# A minibinder for a bacterial HTH araC/xylS-type domain-containing protein

Target sequence: MNISMTHLDLLENKQDIPILALGIQKEILYRILMGEQGHRLRHIVSIGSTSYRISQSIEWLKKNFNHSFSIHALAEQVNMSASSFHQHFKTMTSTTPLQFQKQLRLQEARRLMFEERLDAATASFQVGYESPSQFNREYARLFGLPPLQDISKLHDLSNI

Starting binder: MTDEEDDILEEILDRVGEVAIEKGKSDEEAKKALIEIFKKHDIEKVKRVLKQEFKENGKLDEYNKAEENAKTKDEEIEAIAKLSAKYFMQ

Here is the predicted structure of the unmutated complex.
Amino acid sequence: MNISMTHLDLLENKQDIPILALGIQKEILYRILMGEQGHRLRHIVSIGSTSYRISQSIEWLKKNFNHSFSIHALAEQVNMSASSFHQHFKTMTSTTPLQFQKQLRLQEARRLMFEERLDAATASFQVGYESPSQFNREYARLFGLPPLQDISKLHDLSNI
Amino acid sequence: MTDEEDDILEEILDRVGEVAIEKGKSDEEAKKALIEIFKKHDIEKVKRVLKQEFKENGKLDEYNKAEENAKTKDEEIEAIAKLSAKYFMQ
């Protein structure tokens, strides 16, 4: 997030509202006055909403996808029942928390194999798969090719 | 977990999620949905999926108690479905 750049933008106009320097709530009012930052303040006003809670869970998944997790435990972290969490996650993202985790794992495995040249088995275990056969199948389902063929194709394309 | 067990977990969460957002949402309707899932799939696979959720959330003792107190397979399914419905709907 570029909070520091946003803060610098506001400094050029702070002379009109000096008491806004006293806290983050006053920073929110100042950002409304800047006009251009209005959509960021609308995002802040939605804190505690279902959309915000789902966004929090997505950020957690991005940082923790290589570990197993309980759907119920993740829902509790954002103050939702497991049933409501699953349904709202689906409505907002068009996917499920489990499938989203799999996508994160597979995308990182692809990066590891392409950029860091790990073999498929090593990459699969690093991103949290316990079964190389499951990894290979799910990888092909997402990317259209098995891992080695996909990585070979990507190397060919990058030489062009 | 196997591909089938992943699919079962997704089906469980889909069905209880539908109950949670529809009119008449209740633990009883979620329990009925879980019993239908037990009838549709291999009972031991459904149990394994549910047990793993309770285990990962530190509630394995509750699951084991429901399983152990049942005298018949039908009572076991009913008890586990009731416990799981409450678990997912809270």
């Amino acid at each position: 997030m570029n909070i520091s750049m946003t803060h610098l933008d506001l400094l050029e106009n702070k002379q009109d509202i000096p008491i806004l320097a006293l806290g983050i709530q006053k920073e929110i009012l100042y950002r409304i006055l800047m006009g251009e930052q209005g959509h960021r303040l609308r995002h802040i006003v939605s804190i505690g909403s279902t959309s915000y809670r789902i966004s929090q869970s997505i950020e957690w998944l991005k940082k923790n996808f290589n570990h197993s997790f309980s759907i119920h435990a993740l829902a509790e972290q954002v103050n939702m029942s497991a049933s409501s969490f699953h349904q709202h996650f689906k409505t907002m993202t068009s996917t499920t928390p489990l499938q989203f985790q799999k996508q994160l794992r597979l995308q990182e495995a692809r990066r590891l194999m392409f950029e860091e040249r790990l073999d498929a088995a090593t990459a699969s275990f690093q991103v949290g798969y316990e079964s190389p056969s499951q990894f290979n199948r799910e990888y092909a389902r997402l990317f259209g090719l098995p891992p080695l063929q996909d990585i070979s194709k990507l190397h060919d394309l990058s030489n062009i | 977990m196997t591909d089938e067990e992943d699919d079962i977990l997704e089906e469980i969460l889909d069905r209880v999620g539908e109950v949670a957002i529809e009119k008449g949402k209740s633990d009883e309707e979620a329990k009925k949905a879980l019993i239908e899932i037990f009838k549709k799939h291999d009972i031991e696979k459904v149990k394994r999926v549910l047990k793993q959720e309770f285990k990962e959330n530190g509630k394995l003792d509750e699951y084991n108690k429901a399983e152990e107190n049942a005298k018949t397979k039908d009572e076991e399914i009913e008890a586990i479905a009731k416990l799981s419905a409450k678990y997912f709907m809270q």

All structures here were computed, and every statement about binding is a prediction drawn from them rather than a measurement.

## Contacts across the binder's helices 1, 3 and 5

Round 1 tested Glu10Leu, and the prediction was that this variant should bind far less tightly than the running best, then the starting design. In binder helix 1, Glu10 had hydrogen-bonded to target Thr96 and packed against Thr96 and Leu98. With leucine, the binder could not be placed reliably. Leucine's side chain cannot hydrogen-bond, which suggested that the polar tip of glutamate mattered here.

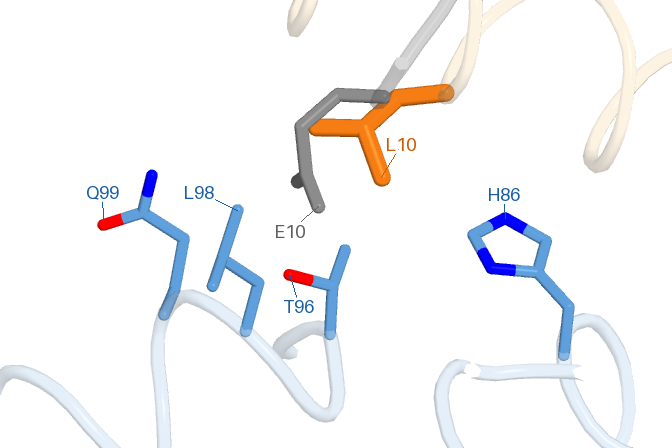
Glu10Leu beside target His86, Thr96, Leu98 and Gln99, with the old side chain in gray, the new in orange and target residues in blue. Here and below, any dashes link polar atoms that lie close in one sampled model; the text goes by what most predictions agree on, which may be fewer bonds.

Round 2 brought Glu56Gln, in helix 3, and the bottom line was that predicted binding was essentially unaffected. Glutamine kept the glutamate's packing against target Ser70 and added a hydrogen bond to Ser68. The negative charge therefore seemed dispensable, and the new bond brought no evident benefit.

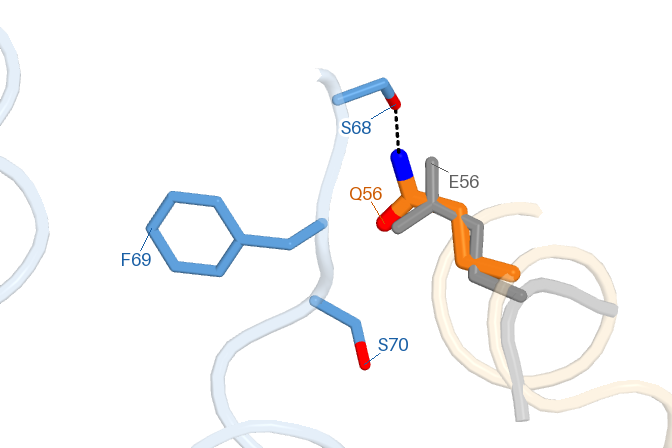
Glu56Gln with target Ser68, Phe69 and Ser70.

Introducing Phe88Pro in round 3 gave a steep decline in predicted binding. Phe88, in helix 5, had packed on target Ala82 while its backbone hydrogen-bonded to Ala82 and Ser83. The variant yielded no dependable complex. Proline lacks an amide hydrogen and strains helices, so it probably disrupted this backbone pairing.

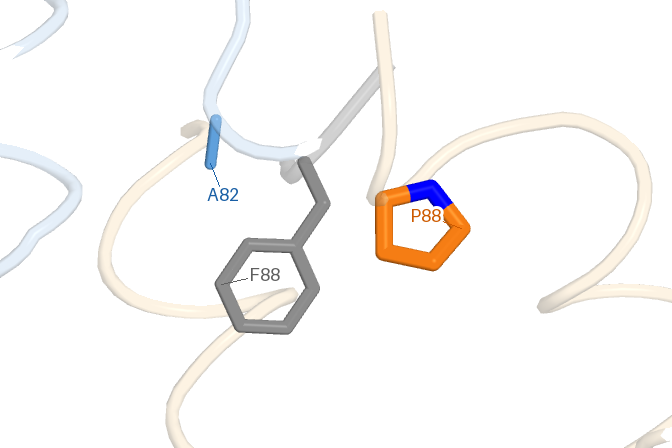
Phe88Pro next to target Ala82.

Bearing Asp6Glu in round 4, the binder was predicted to hold the target with about unchanged strength. This helix 1 residue still packed on target Leu98, formed a salt bridge with Lys102 and sat near the like charge of Glu138. Only the hydrogen bond to Gln134 went, and it was apparently expendable. Asp6 stayed.

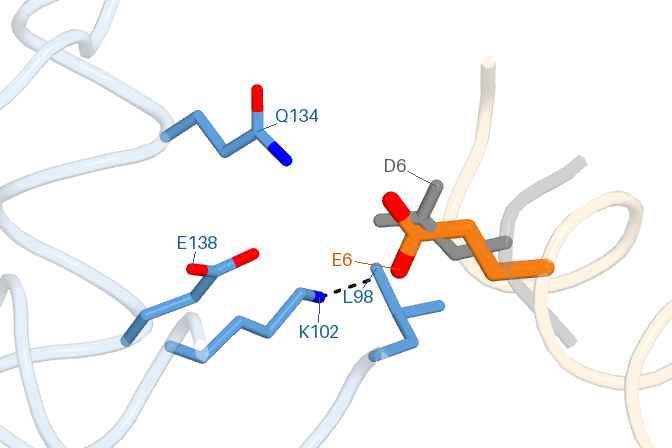
Asp6Glu among target Leu98, Lys102, Gln134 and Glu138.

The Glu10Val variant of round 5 was expected to bind much less tightly than the running best. As with leucine, no trustworthy binding arrangement emerged to replace the glutamate's contacts with target Thr96 and Leu98. Hydrophobic residues of different sizes had now fared alike, strengthening the inference that the site needed a polar group.

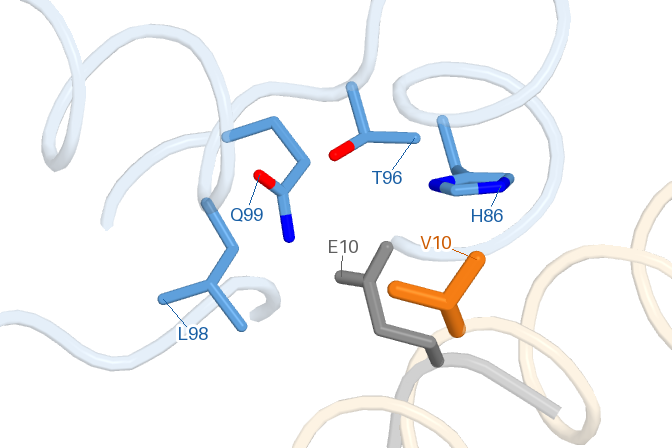
Glu10Val with target His86, Thr96, Leu98 and Gln99.

For Phe88Tyr in round 6, the bottom line was little change in predicted binding. Tyrosine kept the packing on target Ala82 and the backbone bonding to Ser83, although the backbone bond to Ala82 disappeared, as did binder Glu53's bond to the backbone of target Ile71. Unlike proline, tyrosine preserves both an aromatic ring and an ordinary backbone, which may explain the tolerance.

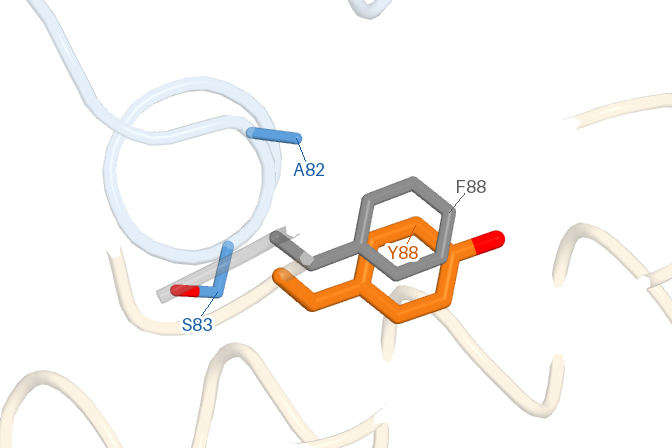
Phe88Tyr beside target Ala82 and Ser83.

## The surface around target Ile71 and Ala82

Round 7 introduced Leu13Tyr, and what followed was a decline in predicted binding. Leu13, in helix 1, had rested against target Ile71 and His86; tyrosine also reached Ala82. Elsewhere, binder Glu10 gained contact with target Gln99 and binder Ile21 with target His88, but helix 3 was unsettled. There, Glu53 lost its bond to target Ile71, Glu56 left target Ser70, and Asn57 switched its hydrogen bond from target His72 to Ser70. The bulkier ring may have shifted the neighboring helix out of its best fit.

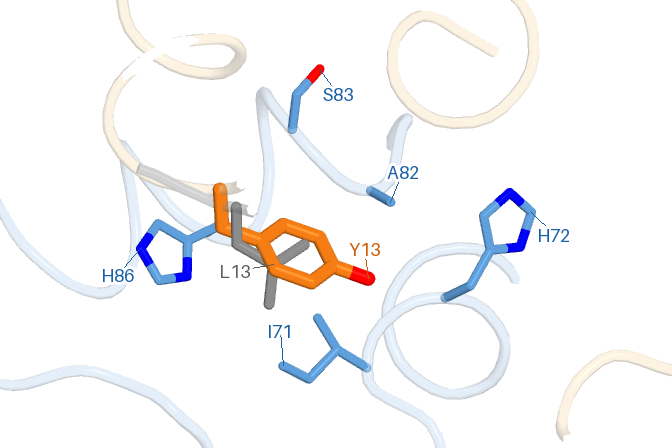
Leu13Tyr with target Ile71, His72, Ala82, Ser83 and His86.

With Glu53Phe in round 8, the binder was modelled as binding much less strongly. Glu53, in helix 3, had packed on target Ser70 and hydrogen-bonded to it and to the backbone of Ile71. Phenylalanine lay against target His72 and Ala82 instead. Binder Leu13 gained contact with target Ala82, but the binder lost Asp3's salt bridge to Arg141, Ala20's packing on Ser83 and Tyr87's backbone bond to His72. Ring packing seemed a poor substitute for a polar anchor.

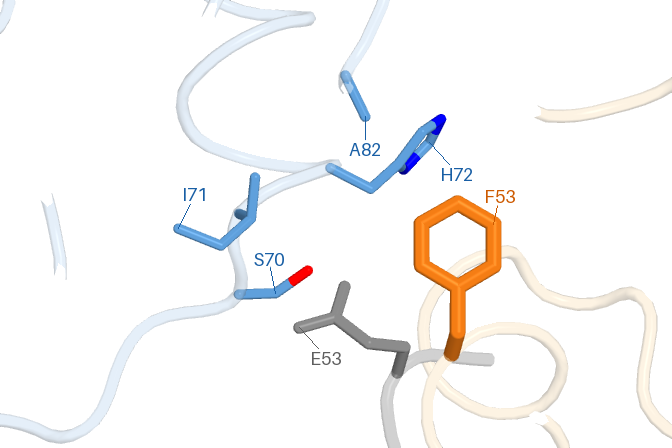
Glu53Phe near target Ser70, Ile71, His72 and Ala82.

## The face around target Ser83

Round 9 tried Gly17Tyr, a variant predicted to bind far less tightly than the running best. Gly17, in helix 1, had only grazed target Ser83 and Gln87, and with tyrosine the complex could not be modelled with confidence. Glycine's sparse contacts probably reflected a close approach between the proteins, with no room for a ring.

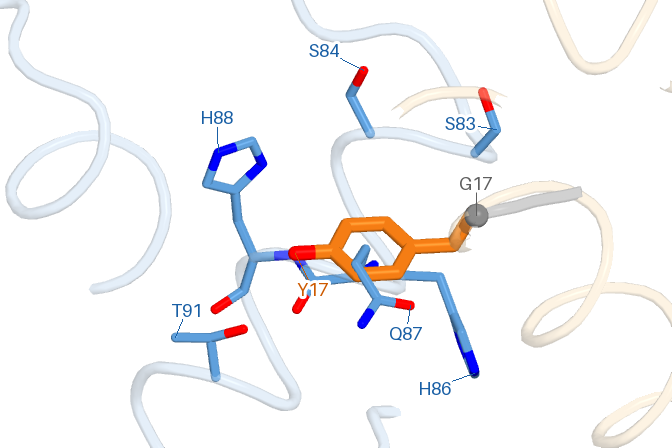
Gly17Tyr, laid onto the earlier design's pose, with target Ser83, Ser84, His86, Gln87, His88 and Thr91.

Round 10 made Ala20Phe, one helical turn further along, and the upshot was much poorer predicted binding. Alanine had packed against target Ser83, whereas phenylalanine met Ser84. A large hydrophobic ring has little to gain from a small polar serine, but that exchange alone did not explain so large a drop.

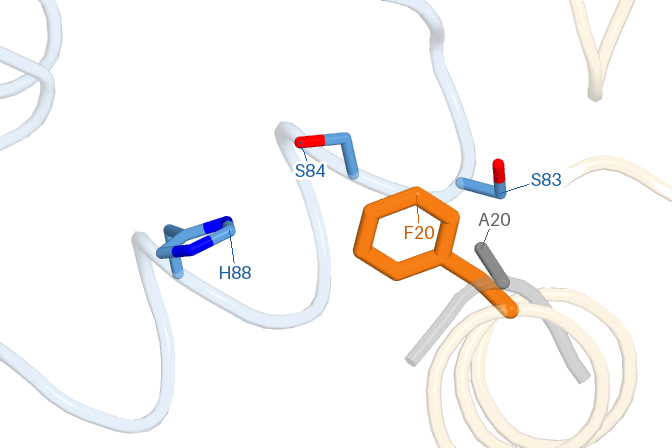
Ala20Phe beside target Ser83, Ser84 and His88.

Introducing Met89Ala in round 11 brought a decline in expected binding. Both residues at this helix 5 position merely brushed target Ser81 and Ser83. Binder Ala20 lost its packing on target Ser83, while binder Glu10 gained a hydrogen bond to target Gln99 and binder Leu13 reached target Ala82. The direct contacts offered no explanation; methionine may have supported the binder's own packing.

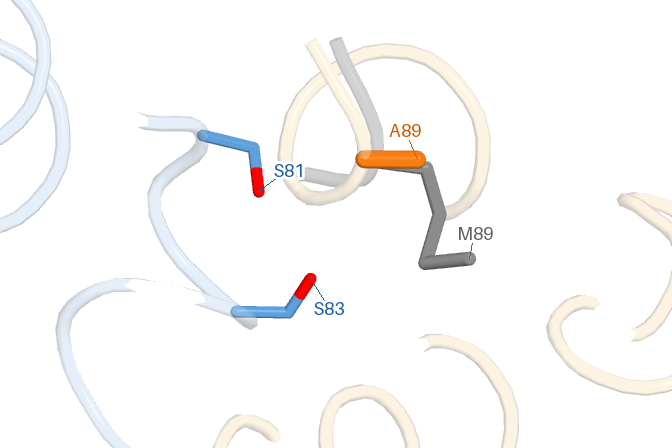
Met89Ala near target Ser81 and Ser83.

## The target loop at Ser68 to Ser70

Bearing Glu56Leu in round 12, the binder was predicted to bind more strongly, and it became the running best. Glutamate had packed only on target Ser70, while leucine lay along Ser68, Phe69 and Ser70. Since glutamine had removed the charge without benefit, the gain probably came from leucine's broader nonpolar contact with the loop.

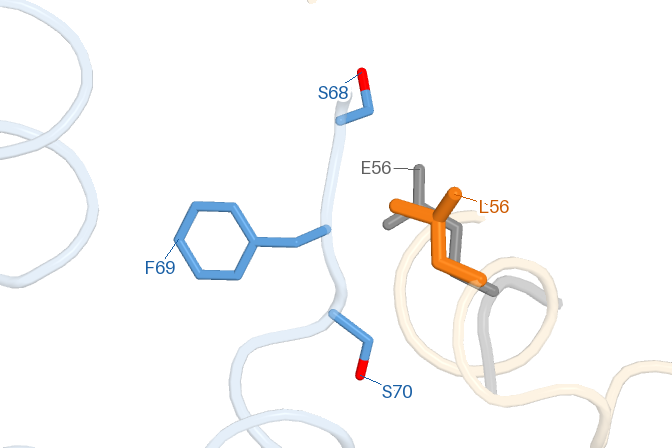
Glu56Leu against target Ser68, Phe69 and Ser70.

## The target-facing side of binder helix 1

Round 13 added Asp14Glu to the Leu56 design, and this variant was expected to bind far less tightly than the running best. Both acids hydrogen-bonded to target His86 and formed a salt bridge with Lys90, so the contacts did not account for the loss. The longer, more flexible glutamate may have reached the same partners with poorer geometry.

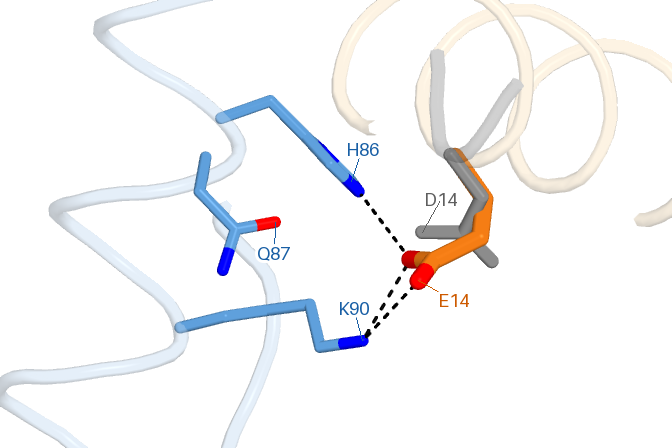
Asp14Glu with target His86, Gln87 and Lys90.

The bottom line on Leu9Ala in round 14 was improved predicted binding, making Glu56Leu + Leu9Ala the running best. Leu9 had been only in glancing contact with target Leu98, and alanine made no lasting contact. Binder Asn57 gained packing on target Ser70, while binder Phe88 lost its packing on target Ala82. These shifts gave no clear cause, though trimming a marginal side chain may have let the helices settle more favorably.

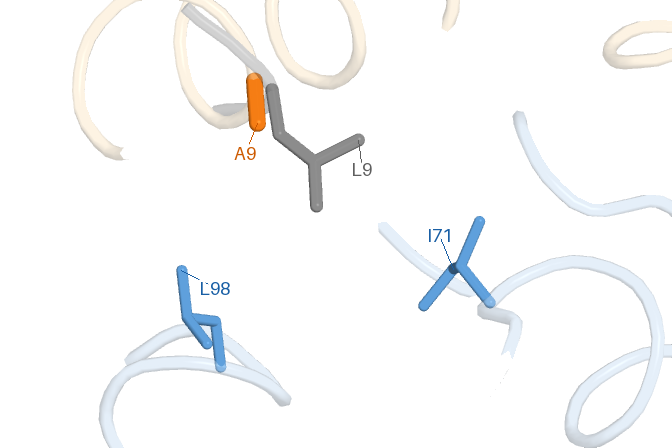
Leu9Ala near target Ile71 and Leu98.

Introducing Gly17Gln in round 15 produced a large decline in predicted binding. Glutamine packed on target Gln87, but binder Ile21 lost its own contact there and binder Ala20 left target Ser83. Binder Glu10 also gave up packing on target Leu98 while gaining a hydrogen bond to Gln99. Together with the tyrosine result, this suggested that a sizeable side chain here pushed helix 1 off the target.

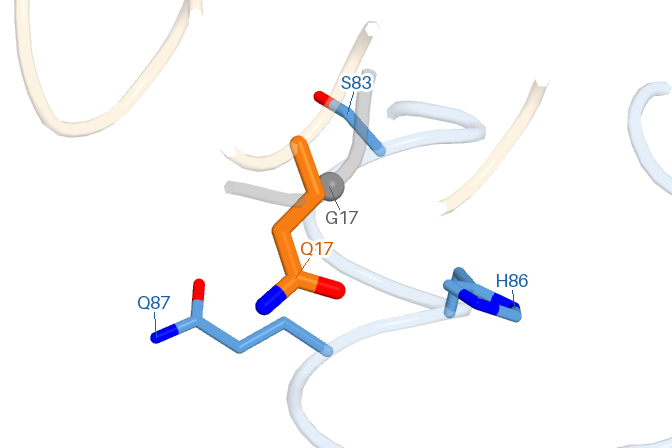
Gly17Gln with target Ser83, His86 and Gln87.

Given Ala20Phe in round 16, now alongside Ala9 and Leu56, the binder was predicted to bind with about unchanged strength. The contact again moved from target Ser83 to Ser84, but this time binder Tyr87 gained a hydrogen bond to target Ser70 and binder Phe88 regained its packing on target Ala82. Those gains may have offset the cost seen in round 10, so the effect appeared to depend on the surrounding design. Ala20 was retained.

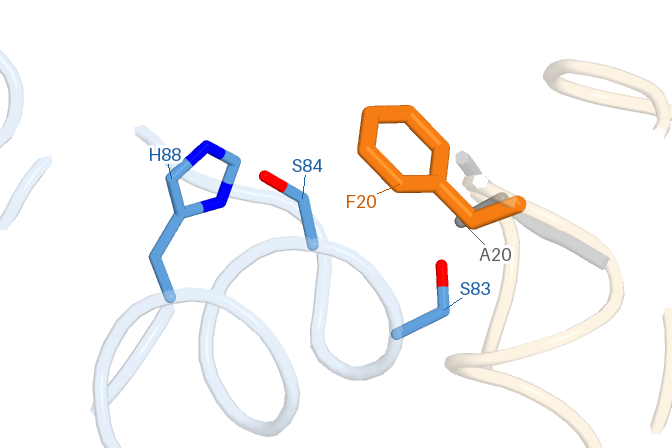
Ala20Phe in the design carrying Ala9 and Leu56, with target Ser83, Ser84 and His88.

The Val16Ile variant in round 17 was expected to bind about as well as the running best. Valine had packed on target Ser83; isoleucine only skimmed it, and binder Ala20 lost its contact with that serine too. The similar branched side chain seemed tolerable but offered no advantage, and Val16 stayed.

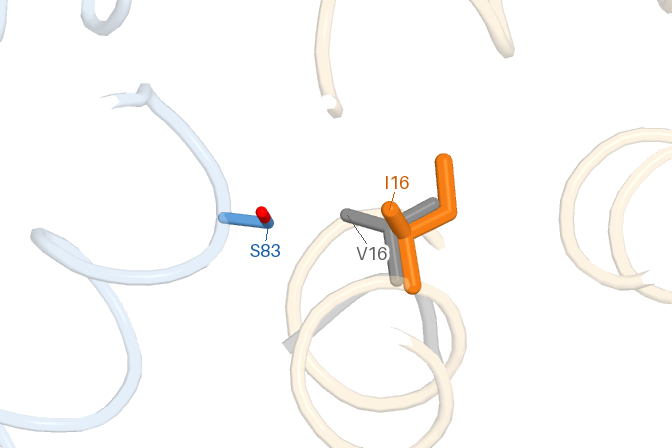
Val16Ile next to target Ser83.

## The interface as a whole

The best design overall carried Glu56Leu + Leu9Ala. Its complex was modelled with confidence, and it was predicted to bind far better than the starting design.

Final binder: MTDEEDDIAEEILDRVGEVAIEKGKSDEEAKKALIEIFKKHDIEKVKRVLKQEFKLNGKLDEYNKAEENAKTKDEEIEAIAKLSAKYFMQ

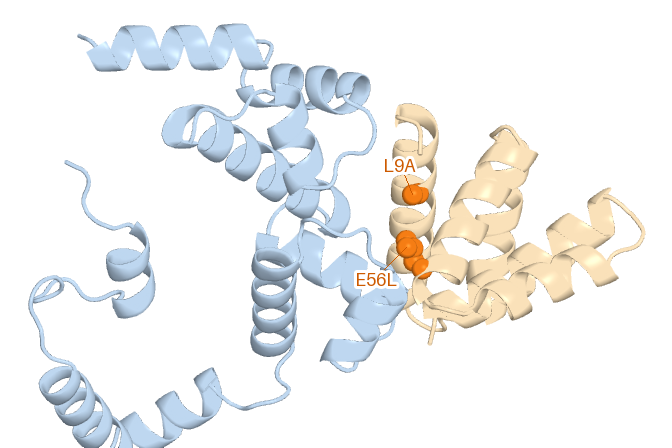
The final complex, with the target in pale blue, the binder in pale orange and the side chains that differ from the start as orange spheres.

The predictions favored keeping the binder's polar anchors: Glu10 at target Thr96, the short Asp14 at target His86 and Lys90, and Glu53 at the target's Ser70 to His72 stretch. Hydrophobic replacements at 10 and 53 were costly, as was lengthening the acid at 14. Either acid suited position 6, opposite target Lys102. Binder Asp3 paired with target Arg137 and Arg141, and binder Asn57 and Tyr87 bonded to target His72, though none was varied.

For packing, the models preferred leucine at binder position 56 along the target's Ser68 to Ser70 loop, leucine over tyrosine at 13, and alanine over leucine at 9. Facing target Ser83 and Gln87, they favored glycine at 17, valine or isoleucine at 16, and alanine as the safer choice at 20. In helix 5, they favored keeping Met89 and using phenylalanine or tyrosine at 88, avoiding proline so that the backbone could pair with the target around Ala82 and Ser83.